# A nanobody against a Nocardia C2 domain-containing protein

Target, from a Nocardia C2 domain-containing protein: MIVWFLAAELGTYSLAQETVMAEINLVLSAQDLPDTDTVGETDPYLKLYVQRAGSWVLATMTEIQKNNLNPRYAPCVVDVGDGEGSALRIEVWDHDRMGSDELVGKAELSVSEFLRAGGNVTLSLPGGGRITVVRE

Starting nanobody: QVQLQESGGGLVQPGGSLRLSCAASGFKFSSNFMNWVRQAPEKGLEWVSAINANSGTPYYKDSVKGRFTVSRDNAKNTLYLQMNSLKPEDAAQYYCAKRNGGIAFSFEYRGQGTQVTVSS

Computed backbone of the complex, before any changes:
């Protein structure tokens, strides 16, 4: 069989075994989030989706940061699958204690592009504000 | 099987210092982000600080940044929180915590905690 001969010629065992990224640690923050039309406080939290098989799957959420337009969130763990064809969608939501939460904005990034940028990107939201994503 | 045990709490005056420790067992401590969380009476859990497993990069809630220092000793499976310039609002039960991947935000693995009391 030729298998081990090819592995030896490539000289990079880790490359063949480590092309799949299952879980990564992310540190998320946002800056200058827009104040919603909701009277009172803006209580943002983030939903993180991973694209799998052409569909967006909710991977994790952050804690709610009460009355904070510049939140910094506890680190989270995200399963990105193979990583190379995947995308992340990050949604900013304003928590409403009385009813439905309100979508503040969203941004998407390619996982491969994010990693190539060094795992540290800041994304603008269409309605104002920014999201910073750091891989740890 | 995961076990976390906090220690080092106590009573201090405002402006005082305390150093918390957390002994960990039952999991690969050196491969996990570790967190400090706290809970004041009749309030929910509040995230305070975290530290990366590999880089040792620390993260802090804004209200404690510059006053608290998180550190770890992977050889001793121990997490530390140095708390300086303590304020009455820092009084709480403090927990070290490990978070697994999952949809809901939670700190599923934490110890029994150690009490920090700040009184004039």
């Amino acid at each position: 069989m030729i298998v081990w001969f090819l592995a030896a010629e490539l000289g990079t065992y880790s490359l063949a075994q480590e092309t799949v990224m299952a879980e990564i640690n992310l540190v998320l923050s946002a800056q200058d989030l827009p104040d919603t039309d909701t009277v009172g406080e803006t209580d943002p939290y983030l939903k993180l989706y991973v694209q799998r098989a052409g569909s967006w799957v909710l991977a994790t959420m952050t804690e709610i940061q009460k009355n904070n337009l510049n939140p910094r969130y506890a680190p989270c763990v995200v399963d990105v699958g193979d990583g190379e064809g995947s995308a992340l969608r990050i949604e900013v939501w304003d928590h409403d204690r009385m009813g439905s939460d309100e979508l503040v904005g969203k941004a998407e990034l390619s996982v491969s592009e994010f990693l190539r940028a060094g795992g540290n990107v800041t994304l603008s939201l269409p309605g104002g504000g920014r999201i910073t994503v750091v891989r740890e | 099987q995961v076990q976390l045990q906090e220690s080092g709490g106590g009573l201090v005056q405002p402006g005082g210092s305390l150093r918390l420790s957390c002994a960990a067992s039952g999991f690969k401590f050196s491969s996990n982000f570790m967190n400090w969380v706290r809970q004041a009476p009749e309030k929910g859990l509040e995230w305070v600080s975290a530290i990366n497993a590999n880089s040792g990069t620390p993260y802090y809630k804004d209200s404690v940044k510059g006053r608290f220092t998180v550190s770890r000793d992977n050889a001793k499976n121990t997490l530390y929180l140095q708390m300086n310039s303590l304020k009455p609002e820092d009084a709480a039960q403090y927990y070290c915590a490990k978070r697994n991947g999952g949809i809901a935000f939670s700190f599923e693995y934490r110890g029994q905690g150690t009490q920090v009391t700040v009184s004039s």

The target site spans strand residues, including Glu23, Asn25, Val27, Thr60, Met61 and Cys76 to Asp79, and loop residues, including Thr62, Glu63, Arg72 to Pro75 and Glu136. Numbering is sequential along each chain and follows no antibody scheme.

All structures and binding effects are computed, not measured, and may be mistaken. Each design is made from, and compared with, the best so far, called the parent.

## 1. p.Gly101Ser and p.Phe105Ile

According to the prediction, the variant with p.Gly101Ser and p.Phe105Ile binds about as well as the parent, which is retained. In CDR3, Gly101 only grazes target Val77, while serine contacts it and hydrogen-bonds to Glu23. Ile105 keeps phenylalanine's contacts with target Thr62 and Glu63, trading Ala74 for Met61. An added hydrogen bond need not bring a net gain.

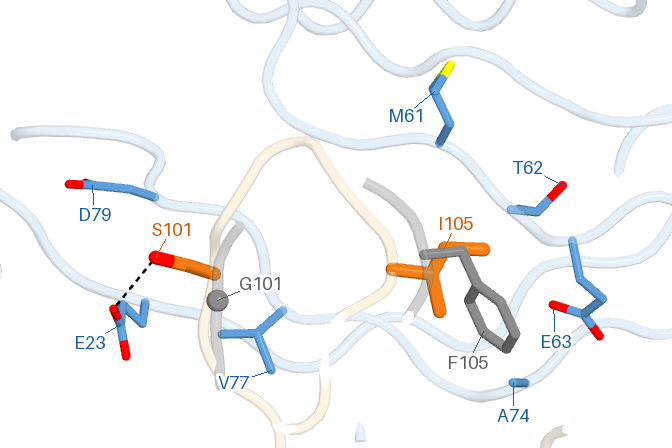
Mutations p.Gly101Ser and p.Phe105Ile near target Glu23, Glu63 and Val77, with old side chains gray, new ones orange and target residues blue. Dashes in these pictures mark polar contacts in a single prediction; the discussion ignores those that don't recur across predictions.

## 2. p.Phe33Asn and p.Ile103Val

Swapped into the parent, p.Phe33Asn and p.Ile103Val severely impair predicted binding. Phe33 in CDR1 rests against target Asn25, Pro75 and Glu136, while Ile103 in CDR3 touches target Leu58 and pairs its backbone with Met61. The variant cannot be placed reliably, so lost hydrophobic contact is only an inference.

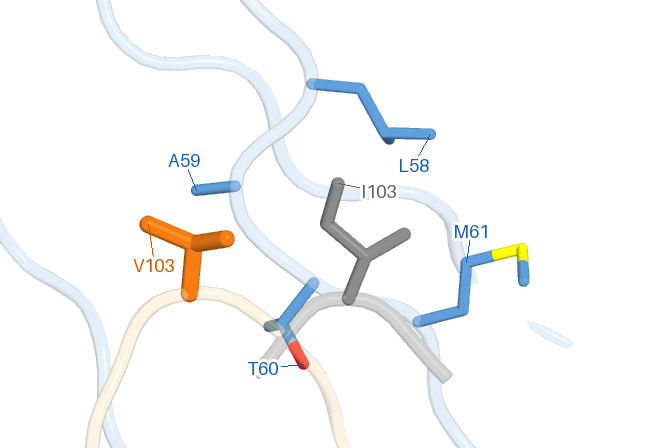
Mutation p.Ile103Val on the parent's pose, beside target Leu58 to Met61.

## 3. p.Arg99Glu and p.Gly101Ala

Note: p.Arg99Glu with p.Gly101Ala is expected to weaken the complex greatly. Arg99 in CDR3 hydrogen-bonds to target Thr60 and the backbone of Met61 and Pro75. Glutamate cannot donate such bonds, a plausible cause, although the new contacts are uncertain and alanine may contribute.

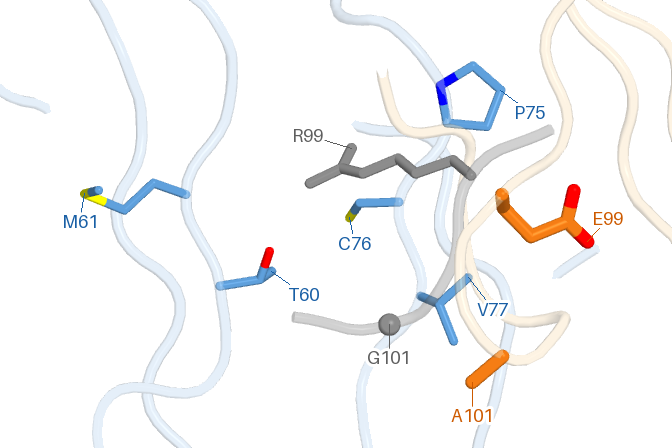
Mutations p.Arg99Glu and p.Gly101Ala on the parent's pose, near target Thr60, Pro75 and Val77.

## 4. p.Tyr59Lys and p.Ile103Met

With p.Tyr59Lys and p.Ile103Met, the nanobody is predicted to be a far poorer binder. Tyr59 in CDR2 lies against target Val27 and hydrogen-bonds to Glu136. Lysine might complement that glutamate, but it lacks the ring, and methionine reshapes the side chain beside target Leu58. No dependable structure separates these effects.

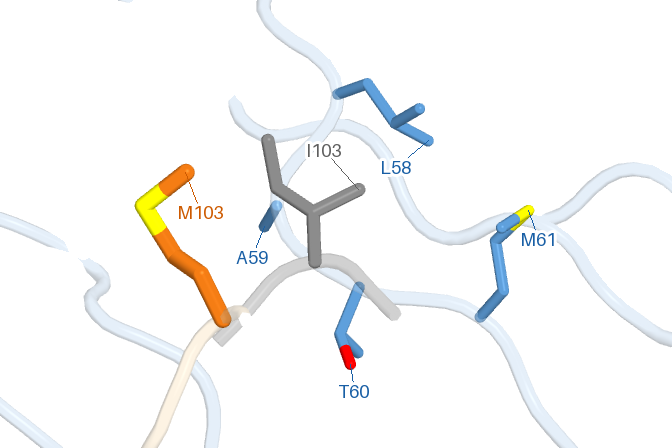
Mutation p.Ile103Met on the parent's pose, beside target Leu58 to Met61.

## 5. p.Arg99Glu and p.Gly101Ser

According to the prediction, the variant with p.Arg99Glu and p.Gly101Ser binds far worse, and its placement is unclear. Binder Ser101 is tolerated in design 1, so suspicion falls on Glu99 and the loss of arginine's hydrogen bonds.

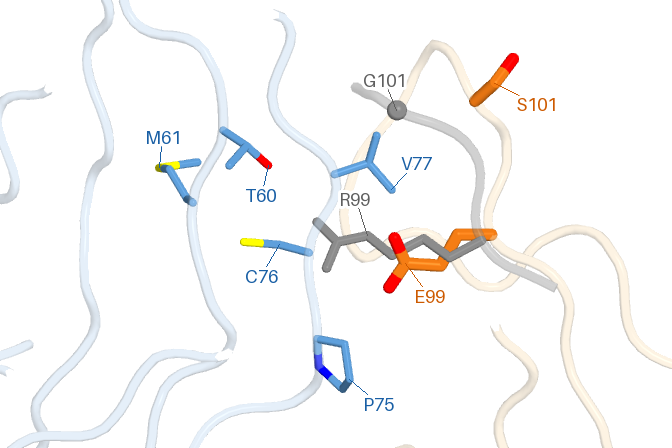
Mutations p.Arg99Glu and p.Gly101Ser on the parent's pose, near target Thr60, Pro75 and Val77.

## 6. p.Arg99Ala and p.Gly102Tyr

Introduced into the parent, p.Arg99Ala and p.Gly102Tyr sharply reduce modelled binding, leaving no trustworthy arrangement. Alanine removes the side-chain donors at binder position 99. Tyrosine may crowd CDR3 where the Gly102 backbone hydrogen-bonds to target Thr60. Either could be responsible.

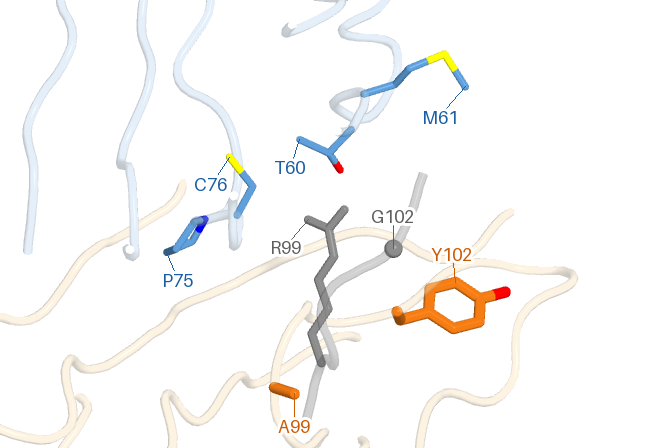
Mutations p.Arg99Ala and p.Gly102Tyr on the parent's pose, near target Thr60 and Pro75.

## 7. p.Ile103Gly and p.Phe105Asn

The pair p.Ile103Gly and p.Phe105Asn is expected to weaken the complex greatly. CDR3 loses the hydrophobic side chains that meet target Leu58 and Ala74, and glycine may loosen the backbone pairing with Met61. The resulting geometry is uncertain.

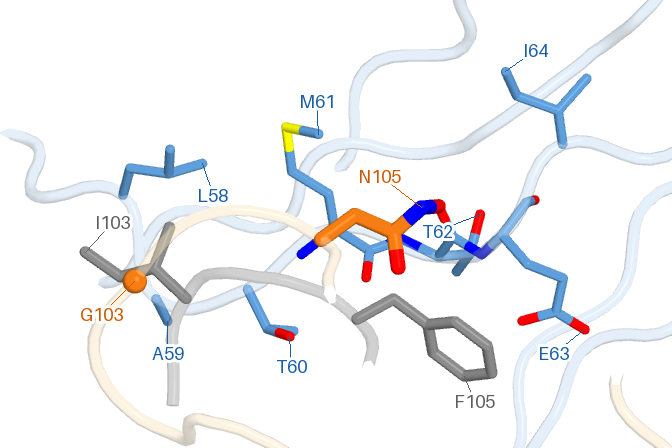
Mutations p.Ile103Gly and p.Phe105Asn along target Leu58 to Ile64.

## 8. p.Phe33Asp and p.Phe105Thr

With p.Phe33Asp and p.Phe105Thr, the prediction is a much poorer binder with no settled position. Both aromatic rings go, one from beside target Pro75 and one from beside Glu63. Aspartate may also repel target Glu136.

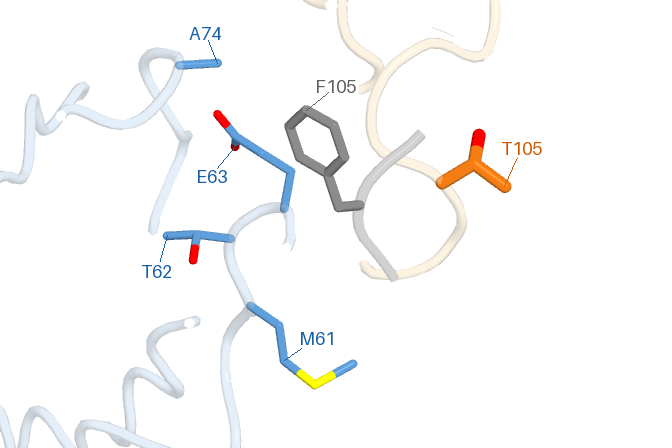
Mutation p.Phe105Thr on the parent's pose, near target Thr62, Glu63 and Ala74.

## 9. p.Ile103Asp and p.Phe105His

As modelled, the variant with p.Ile103Asp and p.Phe105His binds far worse. Its contacts are unresolved, but aspartate seems a poor partner for target Leu58, and histidine offers a more polar face than phenylalanine to Ala74.

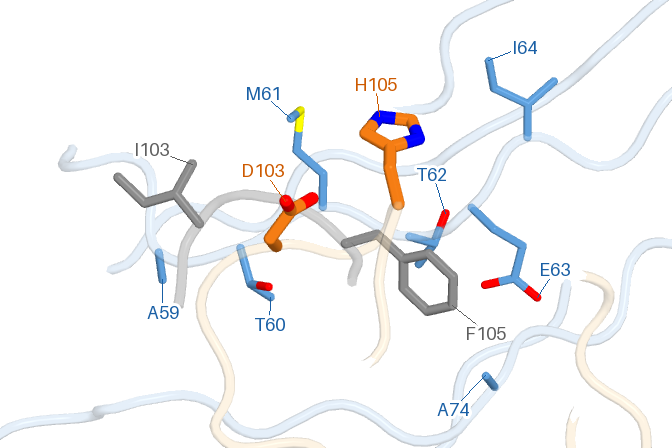
Mutations p.Ile103Asp and p.Phe105His on the parent's pose, near target Met61, Glu63 and Ala74.

## 10. p.Phe33Met and p.Thr57Asn

Swapped into the parent, p.Phe33Met and p.Thr57Asn boost predicted binding, and this design becomes the parent. Met33 preserves the contacts with target Asn25, Pro75 and Glu136, so a ring appears unnecessary here. In CDR2, Thr57 has no stable contact, whereas Asn57 hydrogen-bonds to target Glu136, against which binder Asn52 now also nestles. Either mutation could supply the gain.

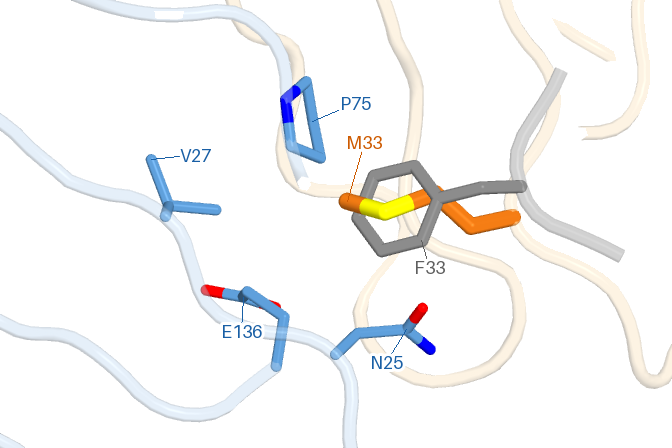
Mutation p.Phe33Met among target Asn25, Val27, Pro75 and Glu136.

## 11. p.Asn57Lys and p.Tyr59Thr

Note: p.Asn57Lys with p.Tyr59Thr is expected to weaken the complex severely. Both replaced residues hydrogen-bond to target Glu136, and threonine probably lacks tyrosine's reach. No reliable structure emerges, but an added positive charge apparently cannot make up for those bonds.

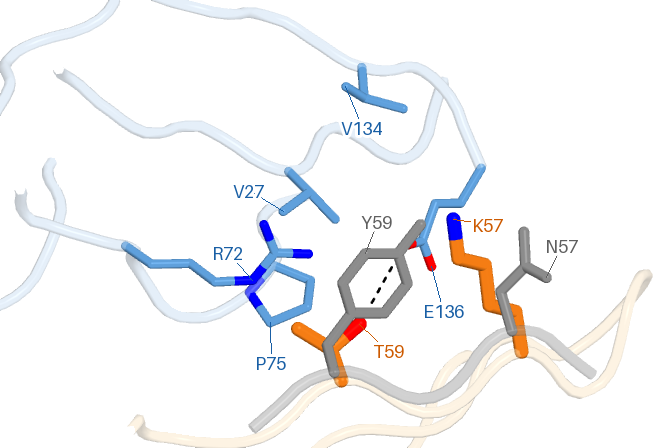
Mutations p.Asn57Lys and p.Tyr59Thr near target Val27 and Glu136.

## 12. p.Asn100Ser and p.Gly101Ile

With p.Asn100Ser and p.Gly101Ile in CDR3, the nanobody is predicted to be a better binder, and both are carried forward. Asn100 only brushes target Val77, and serine makes no lasting contact. Where Gly101 skims the surface, isoleucine lies across target Glu23, Val77, Val78 and Asp79. That added coverage is a plausible explanation, though it is not tested alone.

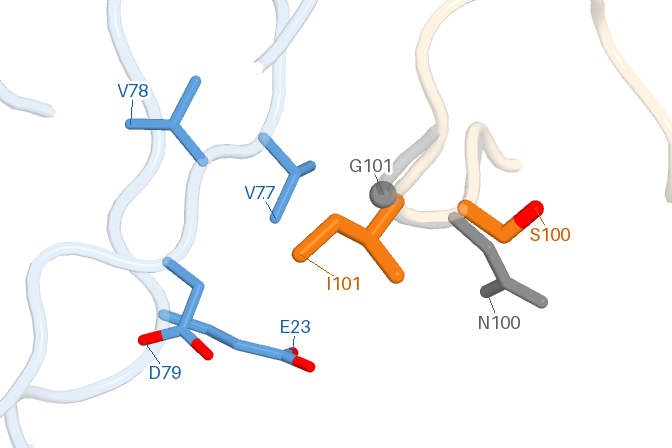
Mutations p.Asn100Ser and p.Gly101Ile near target Glu23 and Val77 to Asp79.

## 13. p.Arg99Gln and p.Ile103Gly

According to the prediction, the variant with p.Arg99Gln and p.Ile103Gly binds far worse and has no clear orientation. Glutamine shortens the side chain that bonds to target Thr60 and Pro75 but remains a donor. Glycine, as in design 7, removes the side chain facing target Leu58 and may leave CDR3 too flexible.

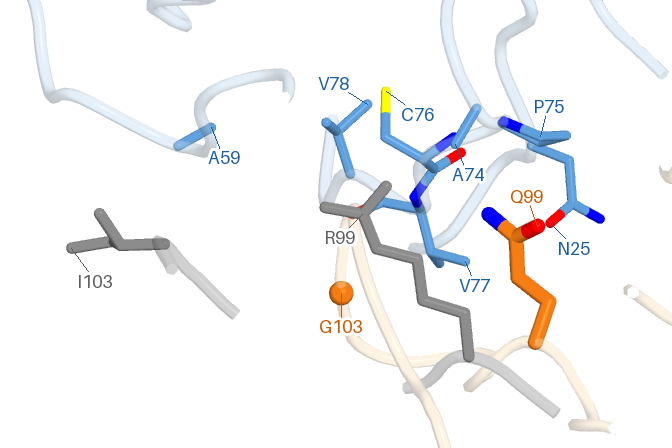
Mutations p.Arg99Gln and p.Ile103Gly on the parent's pose, near target Ala59 and Ala74 to Val78.

## 14. p.Asn35Met and p.Phe105His

Placed in the parent, p.Asn35Met and p.Phe105His greatly impair computed binding. Asn35 in CDR1 just reaches target Pro75, and a longer methionine may not fit. Histidine again adds polarity where Phe105 meets target Glu63 and Ala74. Without a credible complex, both explanations remain tentative.

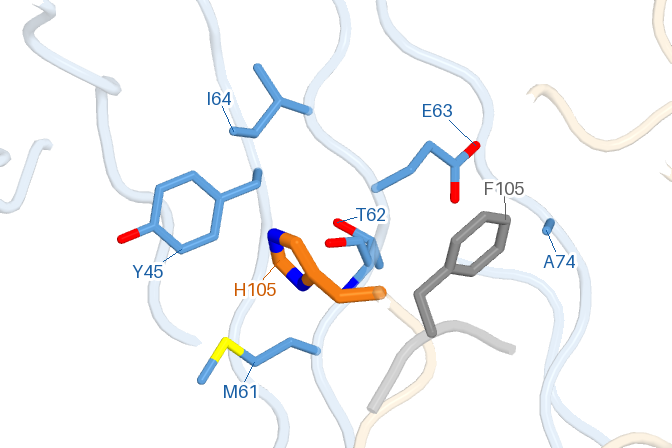
Mutation p.Phe105His near target Met61 to Ile64 and Ala74.

## 15. p.Tyr59Asn and p.Ile101Val

Together, p.Tyr59Asn and p.Ile101Val are expected to weaken the complex. Asn59 still touches target Val27 but loses Glu136, and a hydrogen bond from binder Ser55 to that glutamate also disappears. Val101 keeps target Glu23 and Val77 but gives up Val78 and Asp79. Both smaller side chains seem to fall short.

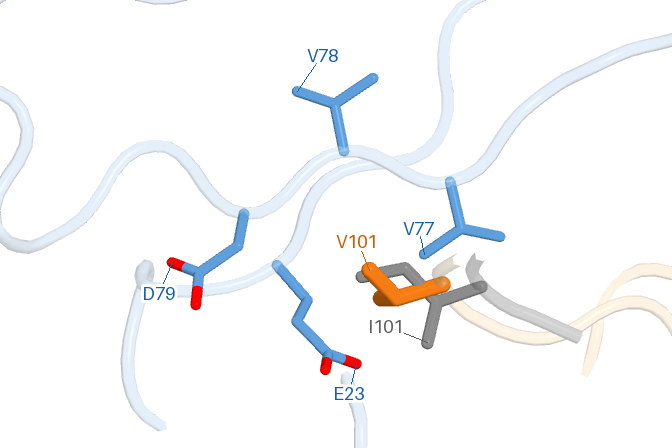
Mutation p.Ile101Val near target Glu23 and Val77 to Asp79.

## 16. p.Gly56Ser and p.Arg99Gln

With p.Gly56Ser and p.Arg99Gln, the prediction is a better binder, which becomes the parent. Position 56 in CDR2 has no consistent target contact before or after. Gln99 keeps the hydrogen bond to the target's Pro75 backbone, loses that to Thr60, and exchanges Cys76 for Val77. At target Glu136, binder Asn57 gains packing while Ser55 loses its bond.

These contacts do not clearly explain the gain. Glutamine is tolerated here, however, which points to Gly103 as the trouble in design 13.

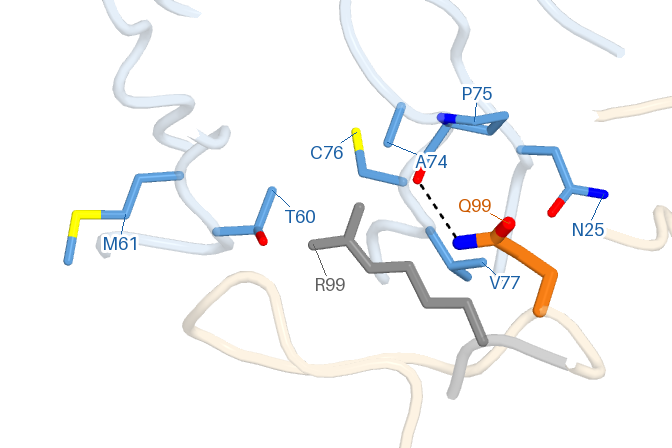
Mutation p.Arg99Gln near target Thr60, Pro75 and Val77.

## 17. p.Ser100Thr and p.Ala104Gly

As modelled, the variant with p.Ser100Thr and p.Ala104Gly binds far worse and cannot be positioned with confidence. In the parent, Ser100 only grazes target Val77, as Ala104 does Thr60 and Met61. Such slight contacts do not explain the loss, though altered CDR3 shape might.

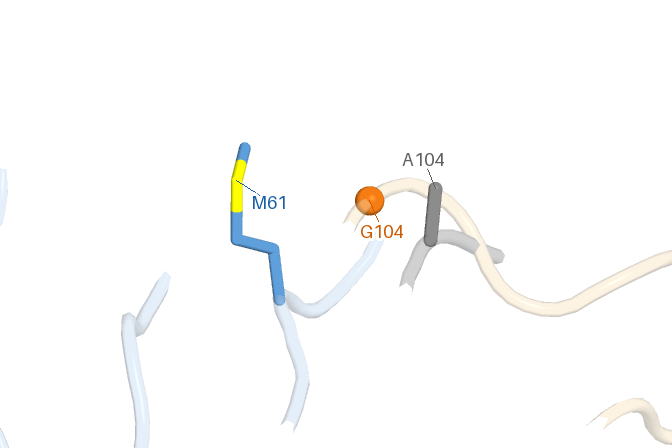
Mutation p.Ala104Gly beside target Met61.

## What this target wants

The best overall is design 16, carrying p.Phe33Met, p.Gly56Ser, p.Thr57Asn, p.Arg99Gln, p.Asn100Ser and p.Gly101Ile. It is predicted to bind far better than the starting nanobody, with moderate confidence in the modelled interface.

Final nanobody: QVQLQESGGGLVQPGGSLRLSCAASGFKFSSNMMNWVRQAPEKGLEWVSAINANSSNPYYKDSVKGRFTVSRDNAKNTLYLQMNSLKPEDAAQYYCAKQSIGIAFSFEYRGQGTQVTVSS

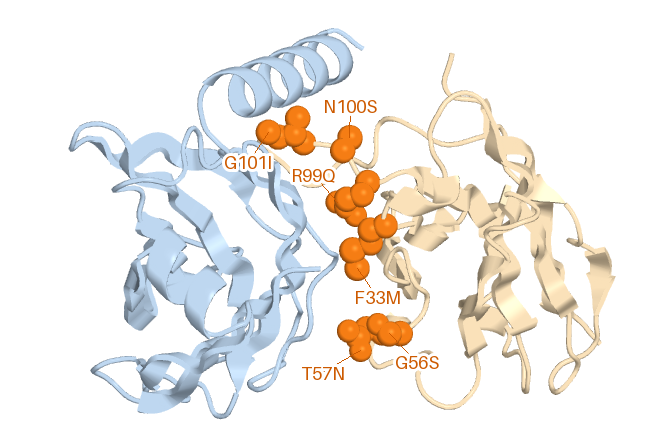
The final complex, with the target pale blue, the binder pale orange and side chains differing from the start as orange spheres.

The predictions favor nonpolar cover for target Pro75, supplied by binder Met33, Trp47 and Ala50, and neutral hydrogen-bond donors around target Glu136, supplied by Asn52, Asn57 and Tyr59. Framework Asp62 adds a salt bridge to target Arg72, though no design tests it.

In CDR3, they favor a side chain at 99 that can donate a hydrogen bond to the target's Pro75 backbone, isoleucine at 101 against target Glu23 and Val77, and a hydrophobic residue at 105. Gly102, Ile103 and Ala104 appear best retained, although Ile103 is not among the final model's main contacts.

They disfavor glutamate or alanine at binder position 99, polar replacements at 33 and 105, loss of Tyr59, and new glycines at 103 or 104. Because every design changes two residues at once, each single-position preference remains an inference.